# Side-chain substitutions in a minibinder against ribosomal protein uS3c

The site on small ribosomal subunit protein uS3c poses a mixed chemical problem. Its strands and neighbouring helices place hydrophobic side chains among acidic and basic ones, so a binder must cover nonpolar surface without leaving polar groups unpaired.

Target sequence: MGQKIHPLGLRLGITQKHRSVWFSKFDNYPRLILEDKNIRSYIFKKYSKAHIIDVLIKRYRTTQNLETKEPIDLVEVSINTALPSKILNRKNTKESLAELKSILENICYSERLNKNLPKVEIILNVFKVEDIYSEASVLADYLIQQLEERIPFRSALKKTLNRTRFTKLKGIKIQISGRLNGAEIARTEWVRKGRVPLQTLRADIDYSYKTAKTIYGILGIKVWLFKGEKT

Starting 78-residue minibinder: SPHPGRELLSSQPSNPELIVQMWEQRFAHEFPDDPAAIREFRRQARQVLAEARRAGNYDELYRRVSEIYDRYRERRNQ

All structures and effects described here are model predictions, untested by experiment. Each round modifies the current lead, meaning the best design so far.

Round 1. R26->Q replaces an arginine in binder helix 1 that touches target F23 and forms a salt bridge with E76, close to the like-charged K58. The substitution is predicted to weaken binding greatly and is dropped. The variant cannot be placed reliably on the target, so loss of the salt bridge is only a plausible cause.

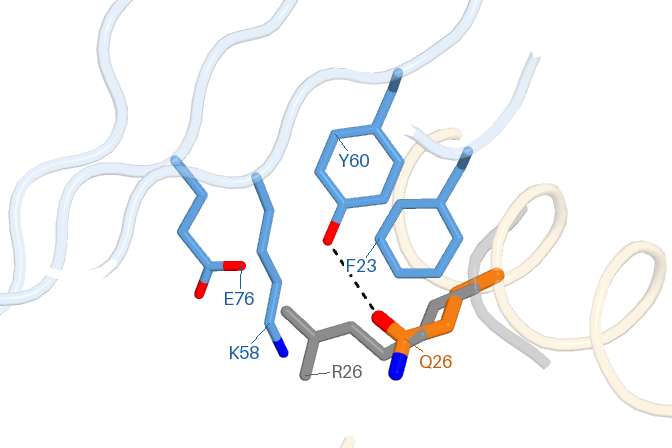
R26->Q beside target F23, K58, Y60 and E76, with the old side chain gray, the new one orange and target residues blue. These views use one predicted model apiece and draw its polar contacts as dashes; the discussion ignores those that don't recur across predictions.

Round 2. R6->S changes a binder strand residue that grazes target N80, F127 and K128, while S14->Y changes a loop serine hydrogen-bonded to target E121. Together they appear to disfavor binding in the model, and neither is kept. S6 meets target F127, Y14 finds no stable partner, and binder S11 loses its backbone pairing with target L124. The lost hydrogen bonds may be responsible.

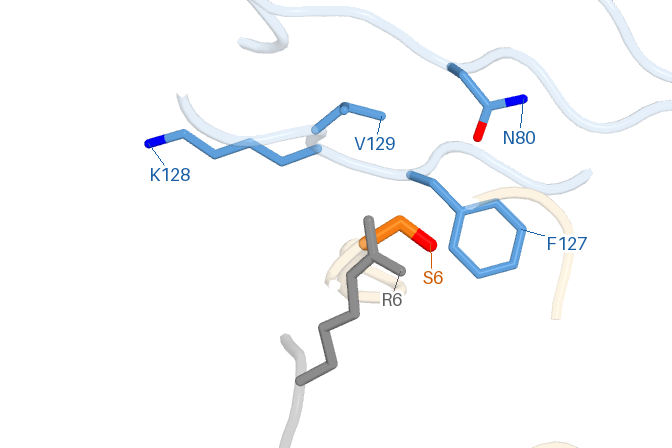
R6->S near target N80, F127, K128 and V129, with the old binder overlaid on the new pose.

Round 3. Y62->P removes a tyrosine in binder helix 3 that hydrogen-bonds to target E76 and N125 and rests against I123. Versus the current lead, the variant is predicted to bind worse and is discarded. P62 makes no lasting contact, and the binder strand rearranges its contacts. Proline lacks tyrosine's reach and hydroxyl, and may also distort the helix.

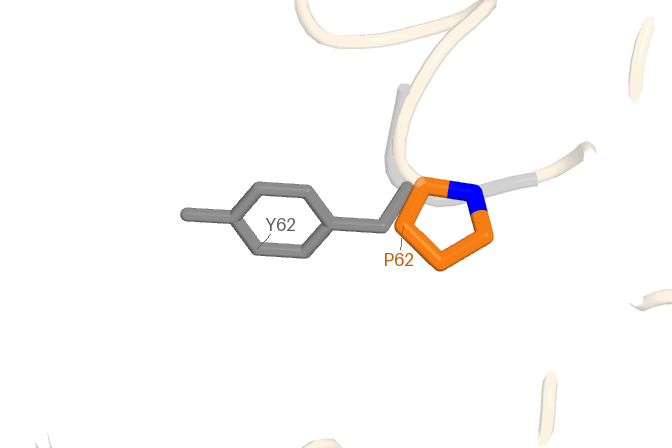
Y62->P with the old binder overlaid on the new pose and no target residue near enough to draw.

Round 4. E7->A shortens a binder strand residue that touches target K128 and pairs with its backbone. The substitution has essentially no effect on predicted binding, and the lead stands. A7 lies against target F127 instead, and a few contacts elsewhere lapse, suggesting that the glutamate is dispensable.

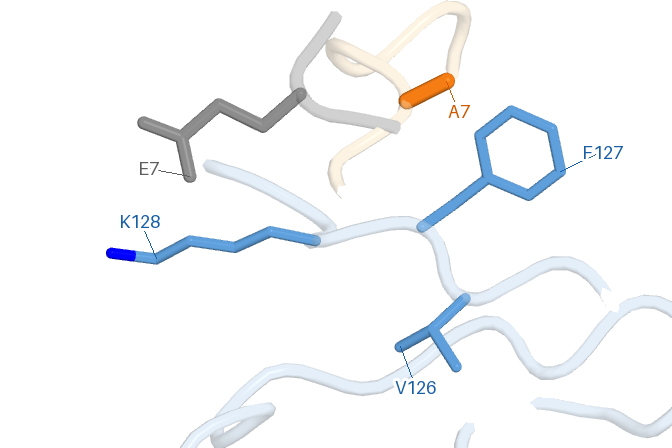
E7->A beside target V126, F127 and K128.

Round 5. H29->R alters a helix 1 contact with target F23, and D59->L removes a loop salt bridge to target K94. As a pair, they appear binding-neutral in the model and are not adopted. R29 still reaches F23, L59 has no stable partner, and the binder shifts. New contacts, including a hydrogen bond from binder R6 to target N80, may offset the losses.

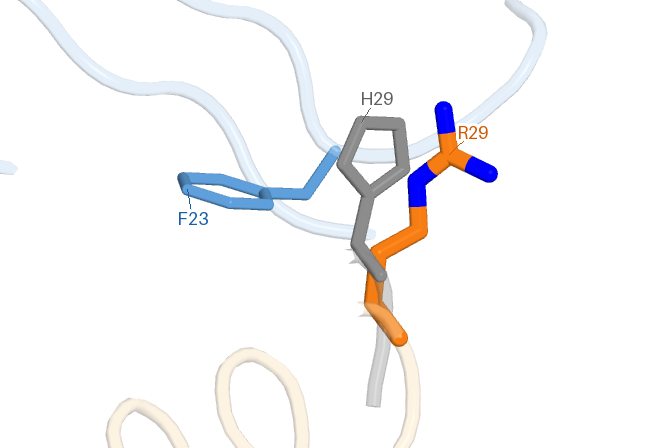
H29->R beside target F23.

Round 6. Q25->H changes a helix 1 glutamine that lies against target Y60 and R61 and bonds to the R61 backbone. Y62->H changes the tyrosine contacting target E76, I123 and N125. The variant is predicted to bind worse than the current lead and is dropped. H25 only brushes the target, and H62 retains just the E76 hydrogen bond. Histidine seems a poor replica of either residue, though the effects cannot be separated.

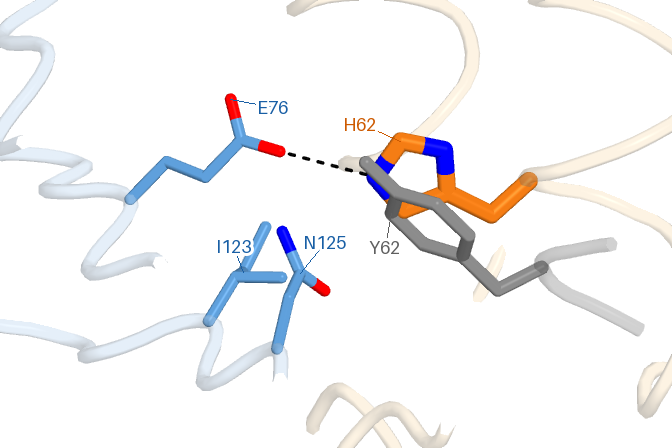
Y62->H beside target E76, I123 and N125.

Round 7. P4->E replaces a loop proline that grazes target E130, and R26->Q again removes the arginine paired with target E76. The combination weakens predicted binding and is not kept. E4 has no persistent contact, while Q26 retains only target F23. The missing salt bridge is again a likely cause, but the contacts do not explain why the penalty is smaller than in round 1.

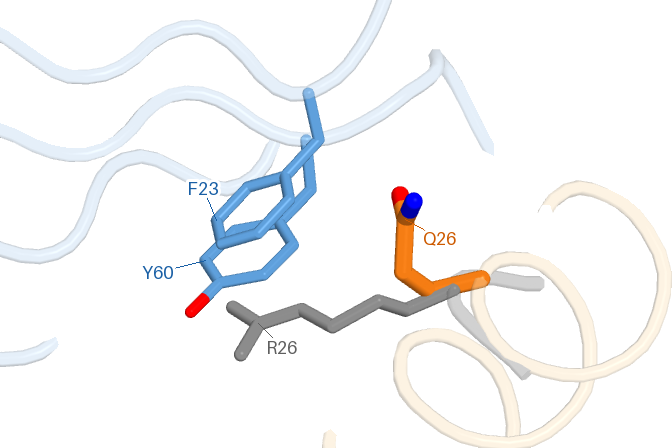
R26->Q near target F23 and Y60, with the old binder overlaid on the new pose.

Round 8. I19->V trims a helix 1 residue in marginal contact with target I123. Taken on its own, it appears binding-neutral in the model, and the lead is unchanged. V19 is equally peripheral, so the deleted carbon probably contributes little.

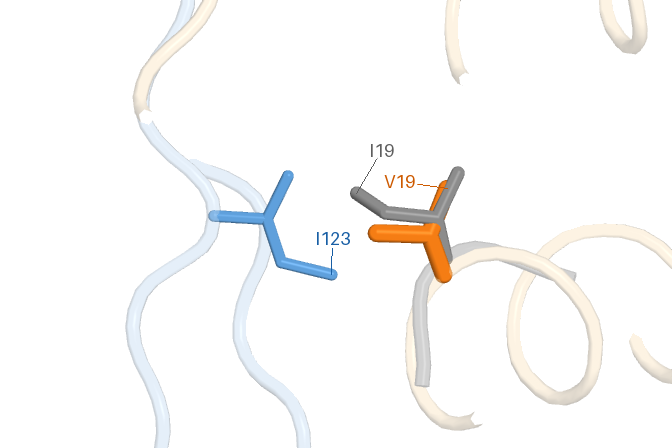
I19->V beside target I123.

Round 9. S10->Y enlarges a binder strand serine that hydrogen-bonds to target N125. Versus the current lead, the variant is predicted to bind better and replaces it. Y10 nestles against target L88, T93, K94 and L97 and pairs with the V126 backbone. Binder G5 gains a backbone bond to target E130 and binder R6 a salt bridge to target D54, while binder S11 releases target L124. The ring probably covers nonpolar surface beyond serine's reach, and the resettled strand may add to the gain.

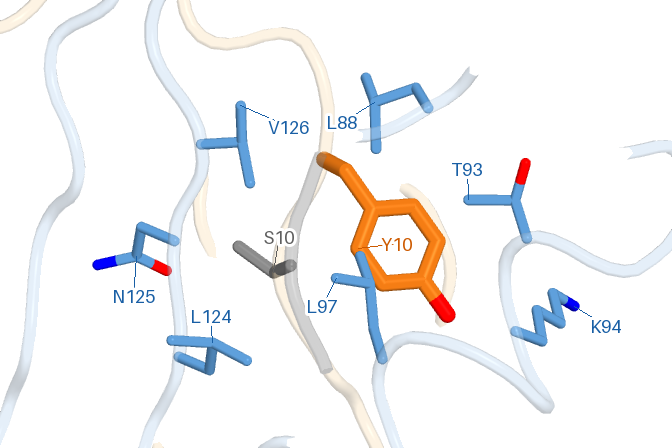
S10->Y among target L88, T93, K94, L97, N125 and V126.

Round 10. L9->I changes a strand residue that touches target P84, L88 and K128 and pairs with V126, while P13->T changes a loop residue with no stable target contact. The pair improves predicted binding and is carried forward. Contacts at both positions are unchanged and do not explain the gain. Beta-branched isoleucine may favor the strand conformation, or threonine may relax the loop.

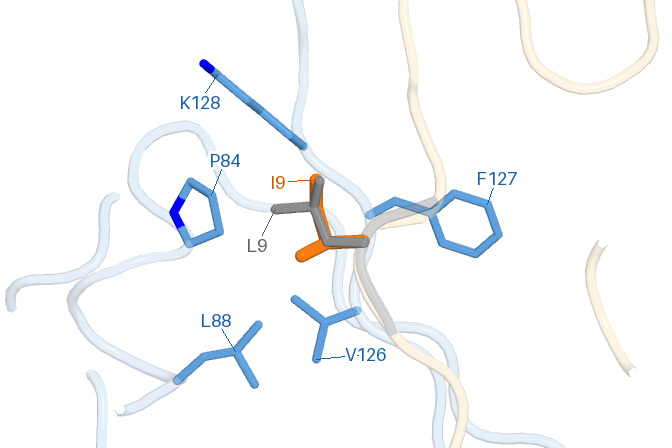
L9->I among target P84, L88, V126, F127 and K128.

Round 11. L8->H replaces a strand leucine lying against target F127, and Q21->R replaces a helix 1 glutamine hydrogen-bonded to target T63. Together they appear to favor binding in the model, and both enter the lead. H8 keeps the F127 contact. R21 keeps the T63 bond, adds one to the target Q64 backbone and lies along L66. Arginine's length and extra donors plausibly help, although neither substitution is tested alone.

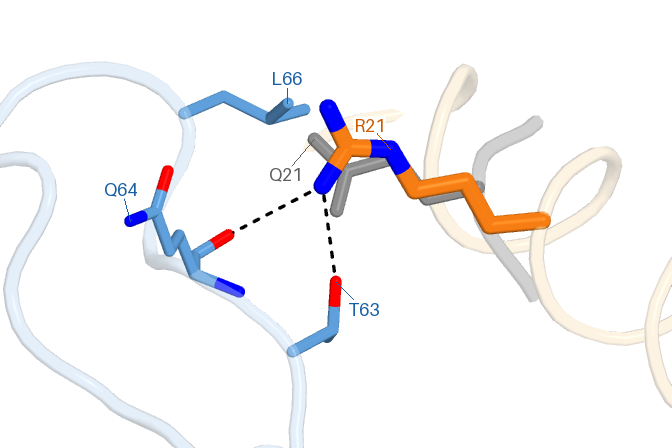
Q21->R beside target T63, Q64 and L66.

Round 12. I19->H replaces the helix 1 isoleucine, which now sits against target I123. Versus the current lead, the variant is expected to bind worse and is discarded. H19 still meets I123, but binder N15 loses target L66 and binder Y62 loses its bond to target E76. Given the earlier tolerance of valine, this position may prefer an aliphatic side chain to a polar ring.

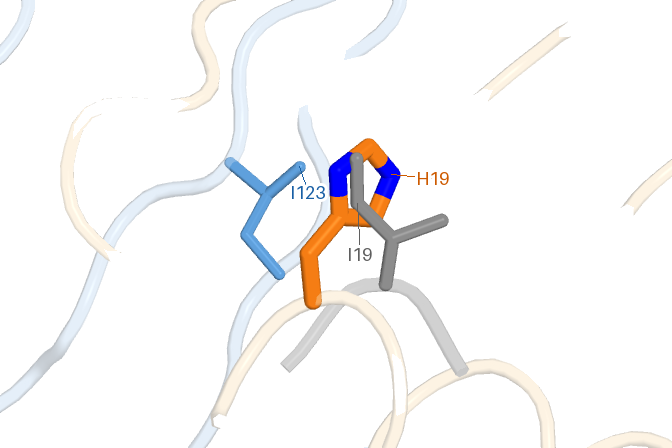
I19->H beside target I123.

Round 13. H3->F changes a loop residue touching target F127. Q12->P changes a strand residue that contacts target L97 and A98 and pairs with the L124 backbone. The combination greatly weakens predicted binding and is dropped. F3 adds target L56, while P12 touches L97 and L124 without the backbone bond. Proline has no amide hydrogen to donate, making it the likelier cause, though its effect is not isolated.

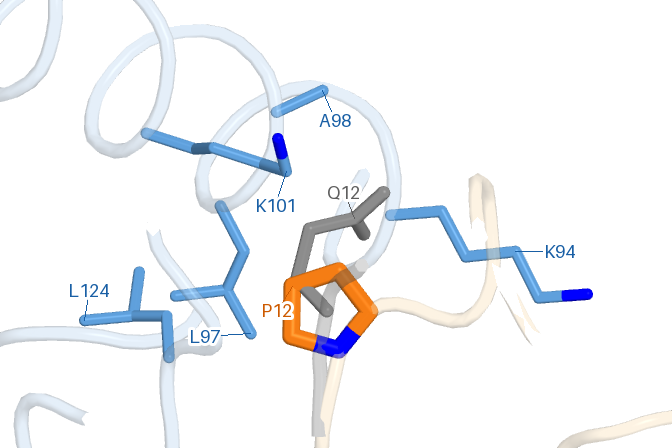
Q12->P among target K94, L97, A98, K101 and L124.

Round 14. N15->Y alters a loop contact with target L66, and L18->R replaces a helix 1 leucine set among target L66, L74, E121 and I123. Jointly they appear to disfavor binding strongly in the model, and neither is kept. No reliable bound arrangement emerges. A charge forced into a largely hydrophobic patch is a reasonable explanation, but the bulky tyrosine may contribute.

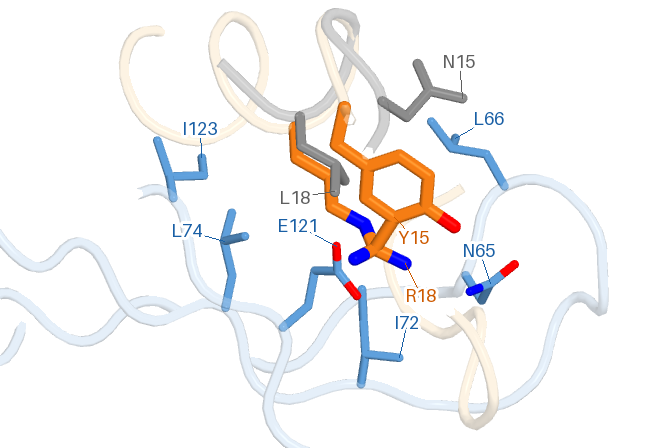
L18->R and N15->Y overlaid on the earlier design's pose, near target L66, I72, L74, E121 and I123.

Round 15. S14->K replaces the loop serine bonded to target E121, and Q25->I replaces the glutamine bonded to the target R61 backbone. The variant is predicted to bind worse than the current lead and is set aside. K14 only skims target K101, while I25 still touches Y60 and R61 but has no side-chain donor. Either lost hydrogen bond could account for the decline.

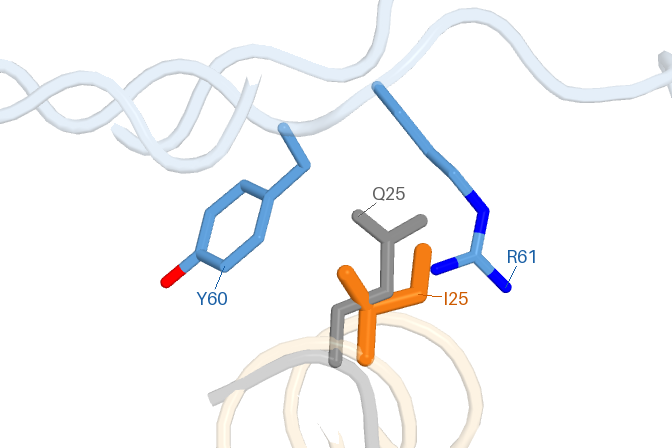
Q25->I beside target Y60 and R61.

Round 16. E7->Q neutralizes a strand glutamate that pairs with the target K128 backbone near the like-charged E130, and E17->D shortens a helix 1 residue touching target L66. The pair has little effect on predicted binding and is not adopted. Q7 keeps the backbone bond and touches E130, while D17 still reaches L66. Relieving the charge repulsion seems to bring no net benefit.

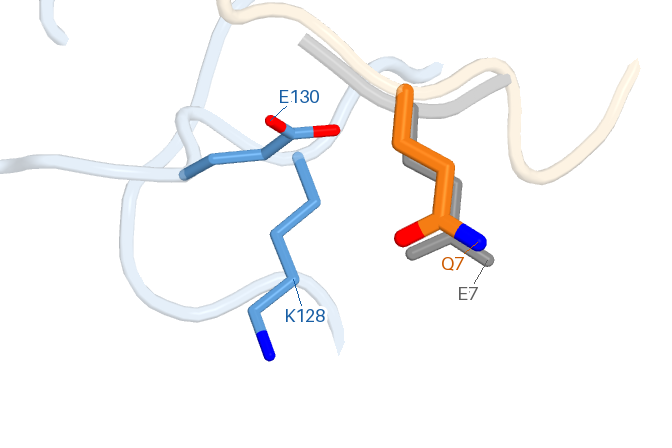
E7->Q beside target K128 and E130.

Round 17. N77->Q lengthens a helix 3 residue in contact with target T231. Taken on its own, it appears binding-neutral in the model, and the lead stands. Q77 only grazes T231, suggesting that this contact between chain ends matters little.

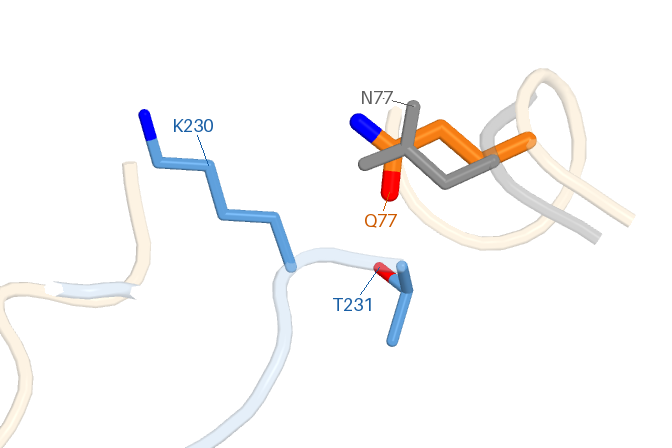
N77->Q beside target K230 and T231.

Round 18. R6->W replaces a strand arginine that forms salt bridges with target D54 and E135 and touches N80, F127 and V129. R26->L replaces the arginine that pairs with target E76 and touches F23 and Y60. Versus the current lead, the variant is predicted to bind worse and is dropped. W6 keeps the packing and adds target L56, whereas L26 only brushes K58 and Y60. The added nonpolar contact probably fails to repay the lost salt bridges.

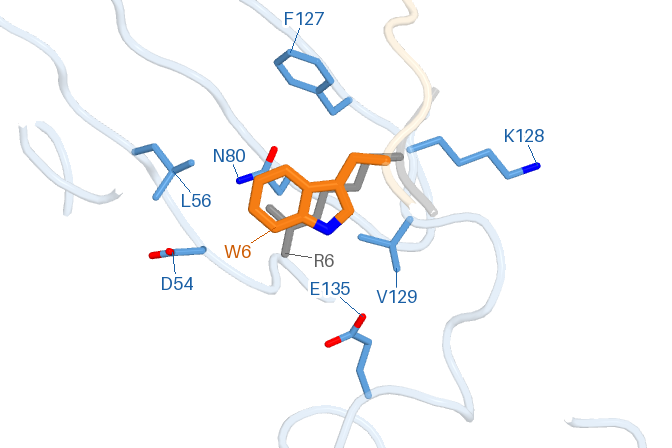
R6->W among target D54, L56, N80, F127, V129 and E135.

The best design is the lead from round 11, which carries L8->H, L9->I, S10->Y, P13->T and Q21->R. It is predicted to bind far better than the starting design, with a confidently modelled interface.

Final sequence: SPHPGREHIYSQTSNPELIVRMWEQRFAHEFPDDPAAIREFRRQARQVLAEARRAGNYDELYRRVSEIYDRYRERRNQ

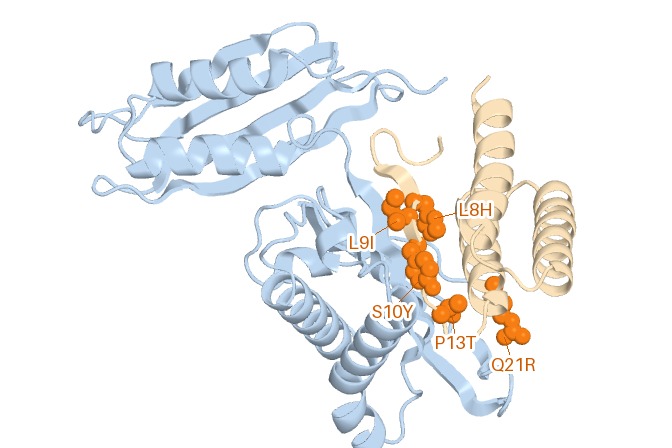
The final complex, with the target pale blue, the binder pale orange and side chains that differ from the start as orange spheres.

The predictions favor a binder strand whose backbone pairs with target L124, V126 and K128. Along it, they favor an aromatic residue at position 10 against target L88, T93 and L97, with an aliphatic residue at 9 and probably arginine at 6 for target D54 and E135. On helix 1, they favor aliphatic residues at 18 and 19, a long hydrogen-bond donor at 21 and arginine at 26 facing target E76. Binder S14, Q25 and Y62 appear worth keeping for their hydrogen bonds, although the evidence for positions 6, 9, 14, 18, 21 and 25 comes only from paired substitutions. Binder positions 7, 17, 29, 59 and 77 tolerate the changes tried. The predictions argue against proline at 12 or 62, a polar ring at 19, probably a charge at 18, and giving up the salt bridge at 26.